# Substitutions in a minibinder against a bacterial DUF4286 family protein

The starting design is a 72-residue helical minibinder that lays its second and third helices against a bacterial DUF4286 family protein, covering a target helix and the loop and strand beyond it.

Target: MVFYEVSVEVRADLATAFEQYMRDKHLPEIMATGCFVAIRFDQATETLYRTCYQAETLEDYDRYLSEHAADMRFDFMQHFPEGCTPSRLVFNELFTLKRVEKTDEKFF

Starting binder: MSEDERRFLEELYRFTERNFRRLAKRSGRSGPEDEAYARRLLRAWFRGYARQGLSREEVFSDVETLLRKRFR

Structure prediction before any mutation:
Amino acid sequence: MVFYEVSVEVRADLATAFEQYMRDKHLPEIMATGCFVAIRFDQATETLYRTCYQAETLEDYDRYLSEHAADMRFDFMQHFPEGCTPSRLVFNELFTLKRVEKTDEKFF
Amino acid sequence: MSEDERRFLEELYRFTERNFRRLAKRSGRSGPEDEAYARRLLRAWFRGYARQGLSREEVFSDVETLLRKRFR
């Protein structure tokens, strides 16, 4: 798994519009590219947000960068020319621990 | 605005115009909607390139990519 993390500091008067844009347009359009298997949108403070895009493979992430990222940046900048400051990190998953419920396996 | 920043933006404008004219000519298509698109593109990058964390090279790359896709 590859995790692409975008954090955005948003000017307080834009926060409601930013959330609505992300929910209603930007993230659905990015999901529709087929490059990511999951997108998660989180809030840390009233003005700090994080989107985590989960790509199954590095190839899927690279395809997003080459085919779609410019369009998505352009659309974002047209809606928020000022007041939003993104930062970006890319992570390769090393491992995941999950709580596992015991299941009864039927051998017979 | 700094002199260096002004020079960059003038360079970006000329780059965009040259690529727009070249791609429009090769595709055989150009109209008011295409010119309006290029103006929106310039306005977006003119205002926000530094705040988006992009290098100047990434800005030129984005502009060229978007214009090529427009005239595809």

Binder Y37, L41, A44, W45 and L66 surround target F74, while binder D62 and K69 form salt bridges with target R73 and D71, respectively. All structures and outcomes here are computed predictions about the interface, not measurements.

## Round 1: R51N+Q52Y

On helix 2, binder R51 grazes target E82 and C84 through P86, while Q52 rests against target F76 and M77. The modelled interface improves, making this the current lead. N51 hydrogen-bonds to target T85 and the C84 backbone, and Y52 adds packing against target R73, P86 and R88. Either could explain the gain.

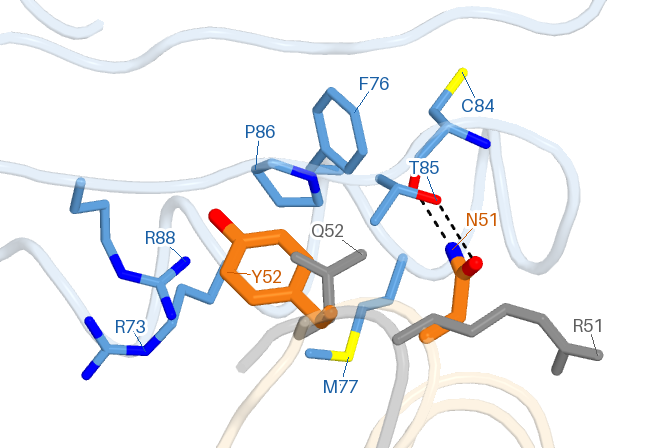
Q52Y and R51N near target F76, C84, T85 and P86, with old side chains gray, new ones orange and target residues blue. Here and below, any dashes link polar atoms that lie close in one sampled model; the text goes by what most predictions agree on, which may be fewer bonds.

## Round 2: N51T+D62K+L66Y

N51 holds the target strand; on helix 3, D62 pairs with target R73 and L66 contacts target A70, D71 and F74. The variant scores far below the current lead. No reliable pose emerges, though lysine facing arginine plausibly turns attraction into repulsion.

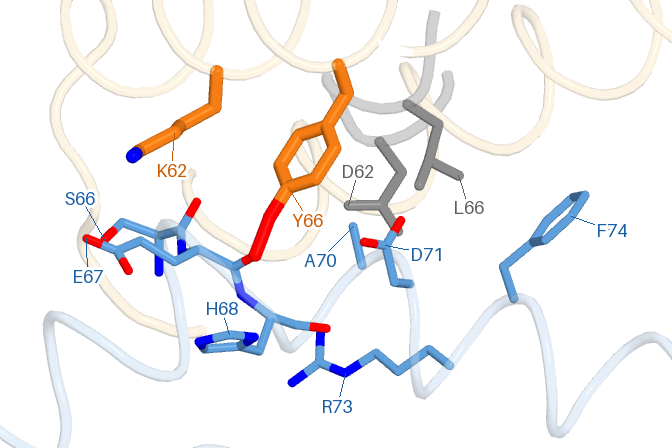
L66Y and D62K near target A70, D71, R73 and F74.

## Round 3: R47D+L54N+L66F

R47 leans on target P81, loop residue L54 on target R73 and M77, and L66 on the target helix. The combination is predicted to be very harmful. Its placement is uncertain, but replacing both leucines may spoil the hydrophobic fit.

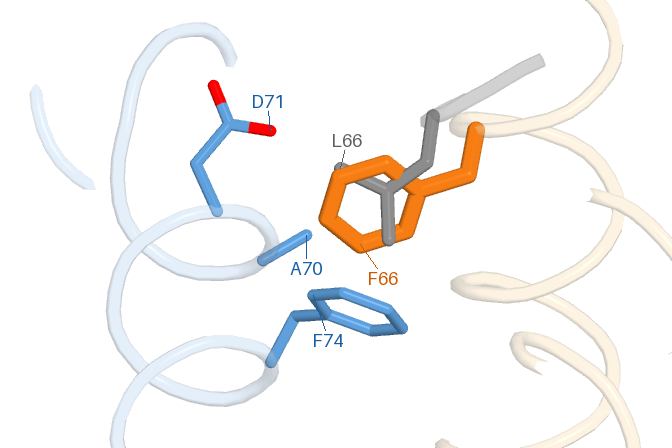
L66F beside target A70, D71 and F74.

## Round 4: Y37K+L41I+R47Y

Along helix 2, Y37 and L41 touch target F74, and R47 touches target P81. This design ranks much lower. Without a dependable pose, contacts cannot say why.

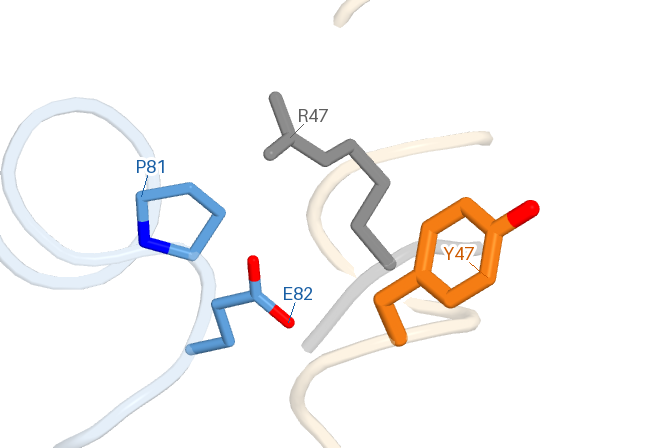
R47Y beside target P81 and E82.

## Round 5: L41A+L54Y+D62K

L41 meets target F74, L54 covers target R73 and M77, and D62 bridges to that arginine. The set is computed to be strongly unfavorable, with no convincing pose. D62K again invites suspicion of charge repulsion, but is not isolated.

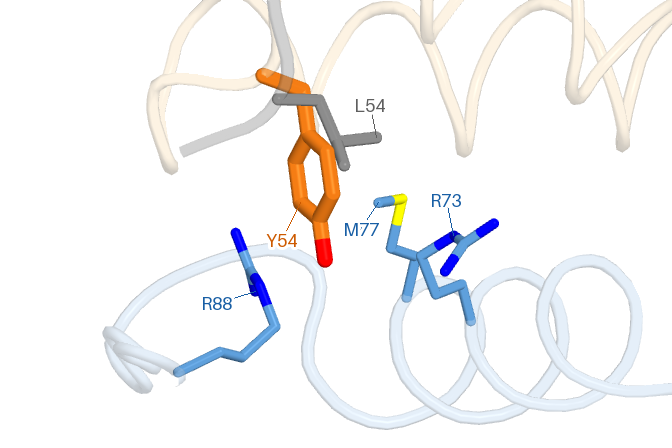
L54Y laid onto the earlier design's pose, near target R73, M77 and R88.

## Round 6: W45F

W45, on helix 2, lies against target F74 and M77. Phenylalanine scores far above the current lead and is carried forward. Its partners are unchanged, so contacts alone do not explain the gain; perhaps the smaller ring fits more comfortably.

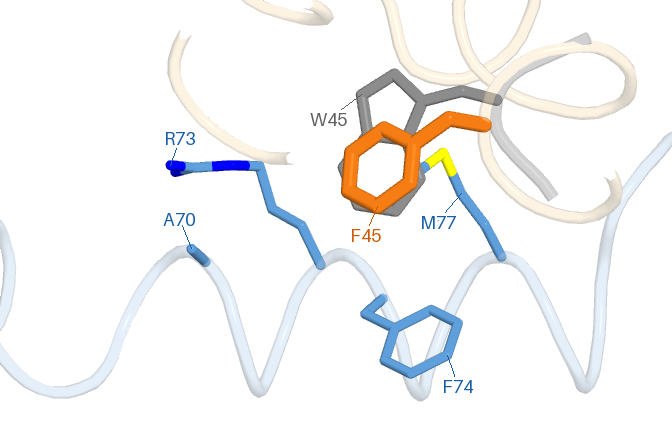
W45F beside target F74 and M77.

## Round 7: Y52F+L54D

Y52 spans target R73, F76, M77, P86 and R88, sharing R73 and M77 with binder L54. The modelled interface deteriorates sharply. F52 loses target R73 and R88, D54 hardly reaches the target, and N51 loses its hydrogen bonds. A carboxylate probably suits this hydrophobic spot poorly, although the two effects cannot be separated.

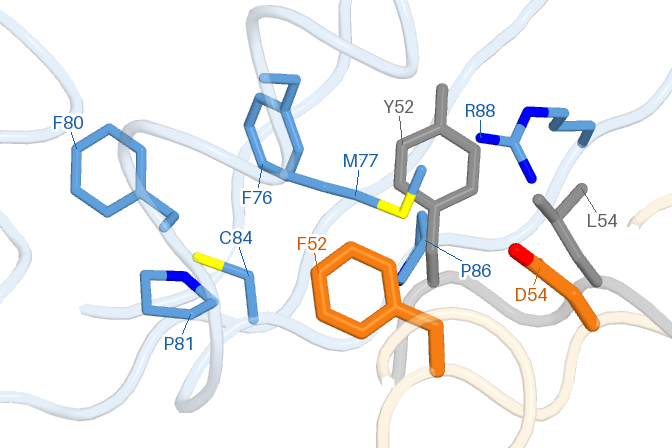
Y52F and L54D near target F76, M77, P86 and R88.

## Round 8: Y49F+F60L

Y49 on helix 2 brushes target M77, and F60 on helix 3 has no persistent target contact. The pair ranks lower. Neither replacement engages the target steadily, yet N51 trades its strand hydrogen bonds for the target P81 backbone, suggesting an indirect shift in seating.

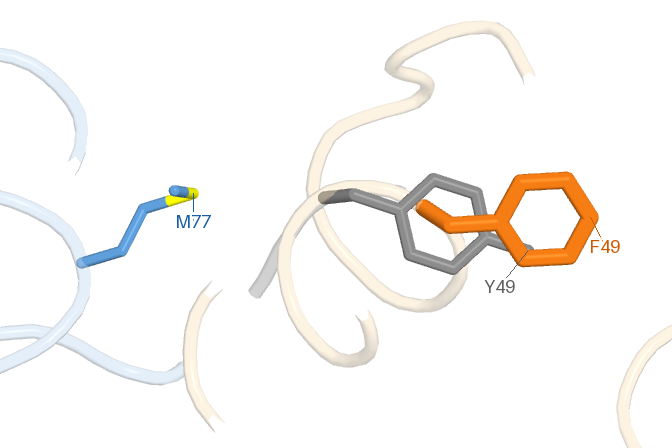
Y49F near target M77.

## Round 9: R40E+A44V+V59A

On helix 2, R40 skims target F74 and Q78 and A44 sits against both; V59, on helix 3, makes no lasting target contact. The trio is predicted to be helpful and becomes the current lead. E40 packs against target F74 and hydrogen-bonds to target Q78, while V44 additionally reaches target M77. Together these may outweigh the packing lost between Y37 and target F74, and between Y52 and target R88.

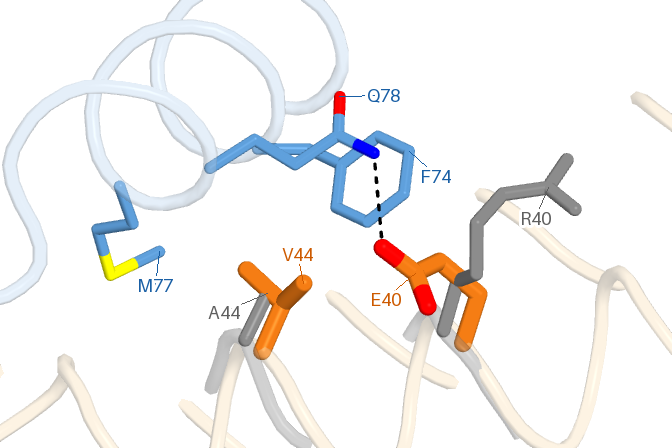
A44V and R40E beside target F74, M77 and Q78.

## Round 10: Y37F+E40M

Y37 now only grazes target F74, while E40 engages target F74 and Q78. The variant ranks about level, so the current lead stays. M40 keeps the packing without the hydrogen bond, suggesting that bond is dispensable.

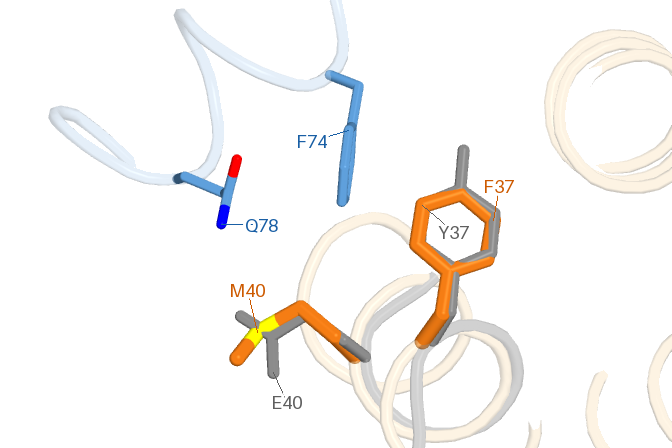
E40M and Y37F near target F74 and Q78.

## Round 11: T65W

T65, on helix 3, touches target A70. Tryptophan is predicted to be harmless, but is not kept. It adds packing with target E67 and a hydrogen bond to the target S66 backbone, perhaps offset by binder K69 losing its bond to the target E67 backbone.

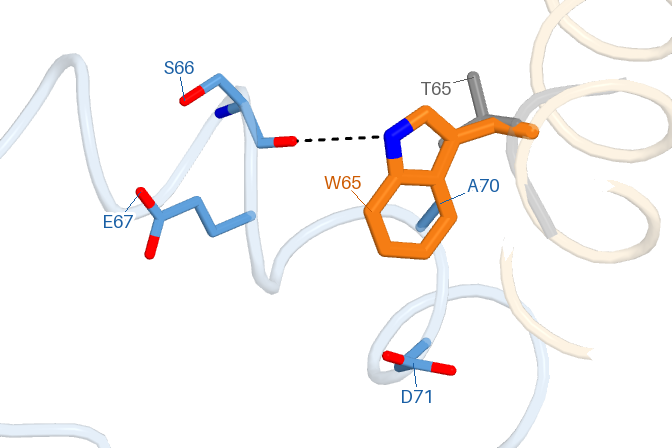
T65W beside target S66, E67 and A70.

## Round 12: V44D+N51R

V44 nestles among target F74, M77 and Q78, and N51 bonds to target C84 and T85. The result falls far below the current lead. D44 retains only target F74, and R51 bonds to the target P81 backbone instead. Burying a charge and losing the strand bonds could both be costly.

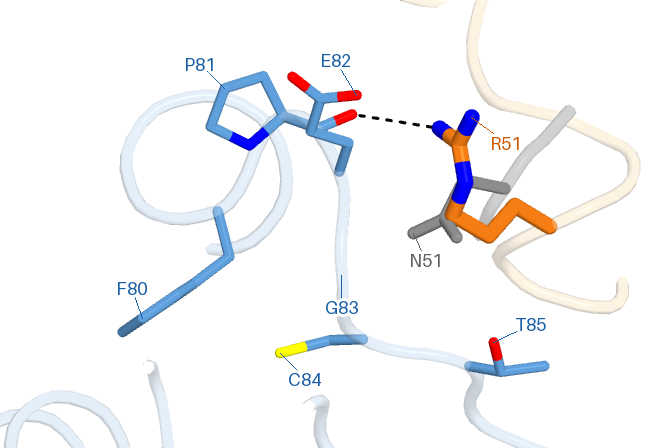
N51R near target P81, E82, C84 and T85.

## Round 13: L23F+Y52Q

L23, on helix 1, has no stable target contact, whereas Y52 covers target R73, F76, M77 and P86. This pair is computed to be highly unfavorable. F23 stays off the interface, Q52 bonds to the target F80 and C84 backbones, and N51 loses its strand bonds. Polar contacts seem a poor exchange for tyrosine's packing.

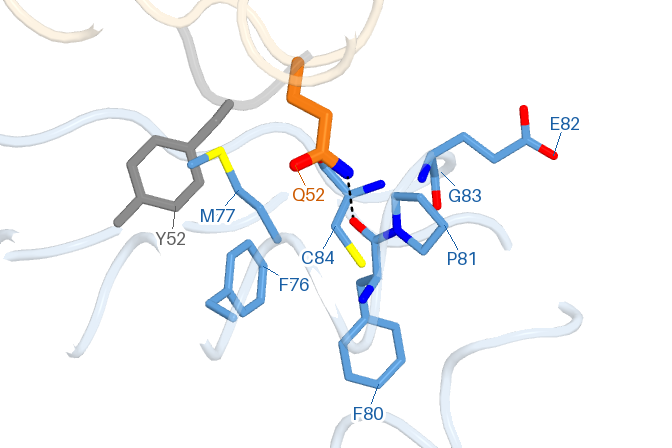
Y52Q near target F76, M77, F80 and C84.

## Round 14: V44L+L54T+L66D

V44, L54 and L66 line the target helix between target A70 and Q78. The design ranks far lower and cannot be placed reliably. Aspartate near target D71 may be repelled, or leucine may crowd position 44.

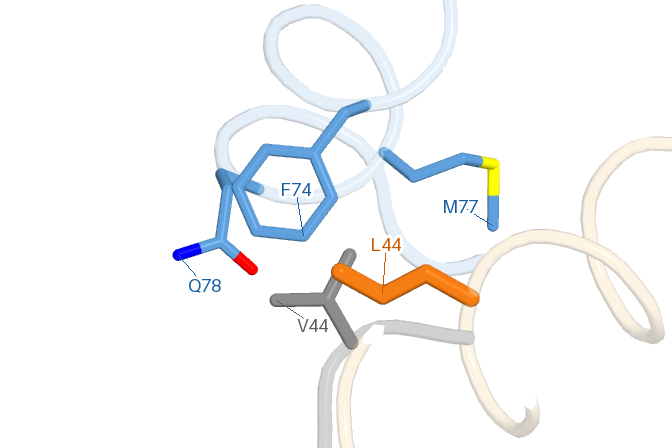
V44L beside target F74, M77 and Q78.

## Round 15: L41K+Y52H

L41 flanks target F74, and Y52 lies between the target's helix and strand. The modelled interface deteriorates badly. K41 still touches target F74, but H52 loses target R73 and N51 gives up its strand bonds. Added polarity at either hydrophobic site may be responsible.

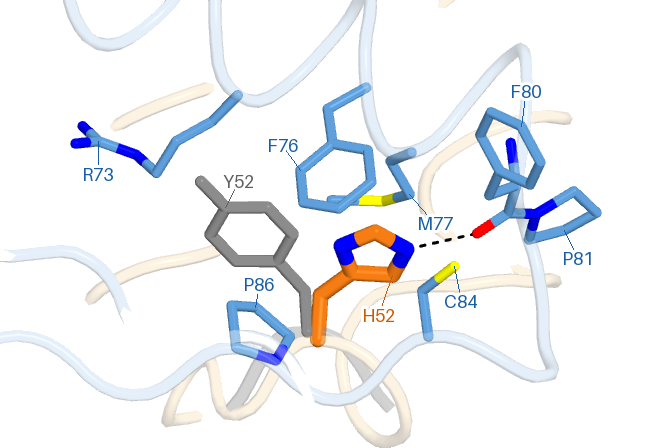
Y52H near target R73, F76, M77 and F80.

## Round 16: N51R+Y52Q

This restores two starting residues where N51 bonds to the target strand and Y52 packs beside it. The reversion scores far below the current lead. R51 scarcely meets the target, and Q52 bonds to the target F80 and P81 backbones; losing the earlier bonds and packing probably explains the drop.

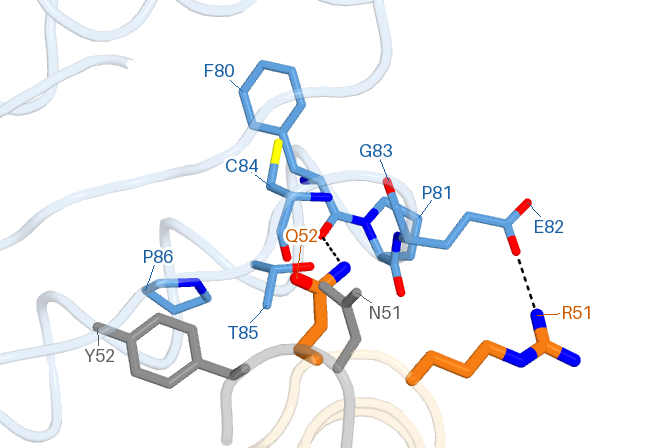
Y52Q and N51R near target F80, P81 and E82.

## Round 17: L41Y+V44F+F45Y

All three original residues touch target F74, with V44 and F45 also meeting target M77. Enlarging them is predicted to be severely harmful. No trustworthy pose results, so overcrowding is only an inference.

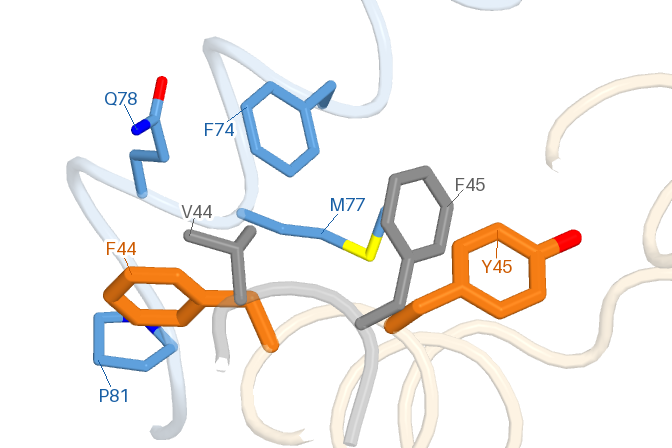
V44F and F45Y near target F74, M77 and Q78.

## Round 18: Y52M

Y52 contacts target R73, F76, M77 and P86. Methionine scores about the same, and the current lead keeps tyrosine. M52 reaches the same partners, and its backbone hydrogen-bonds to target R88, suggesting that hydrophobic reach matters more than a ring or hydroxyl.

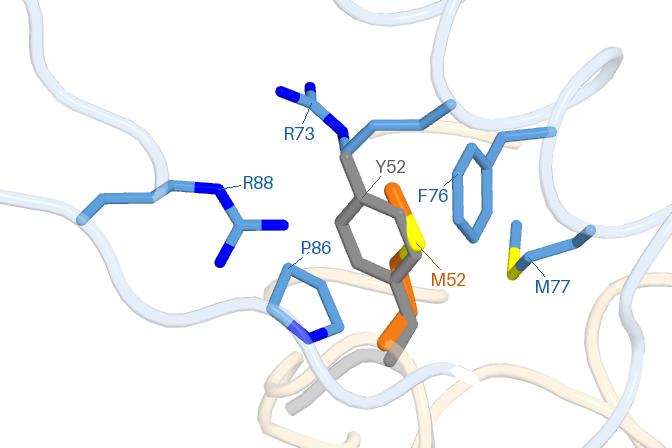
Y52M among target R73, F76, M77, P86 and R88.

## The final design and what this target wants

The best design comes from round 9 and carries R40E+A44V+W45F+R51N+Q52Y+V59A. It ranks far above the start, with a confidently predicted interface.

Final binder: MSEDERRFLEELYRFTERNFRRLAKRSGRSGPEDEAYARELLRVFFRGYANYGLSREEAFSDVETLLRKRFR

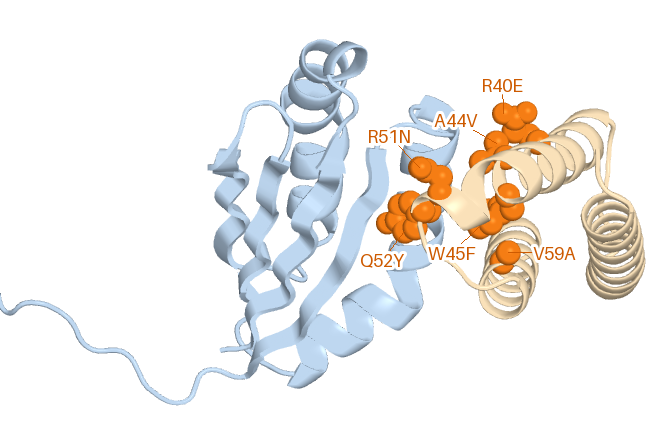
The final complex, with the target pale blue, the binder pale orange and substituted side chains as orange spheres.

The predictions favor a closely fitted hydrophobic surface around target F74 and M77, supplied by binder L41, V44, F45, L54 and L66. Phenylalanine over tryptophan at 45 is the only gain traced to a single substitution. Binder position 52 suits a long, largely nonpolar side chain, tyrosine or methionine, next to an asparagine at 51 that hydrogen-bonds to the target strand.

Binder D62 and K69 complement target R73 and D71, though neither was tested alone, while binder positions 37, 40 and 65 tolerate some variation. The predictions disfavor combinations that put charged or polar residues at the hydrophobic positions, a lysine opposite target R73, or several bulkier rings around target F74.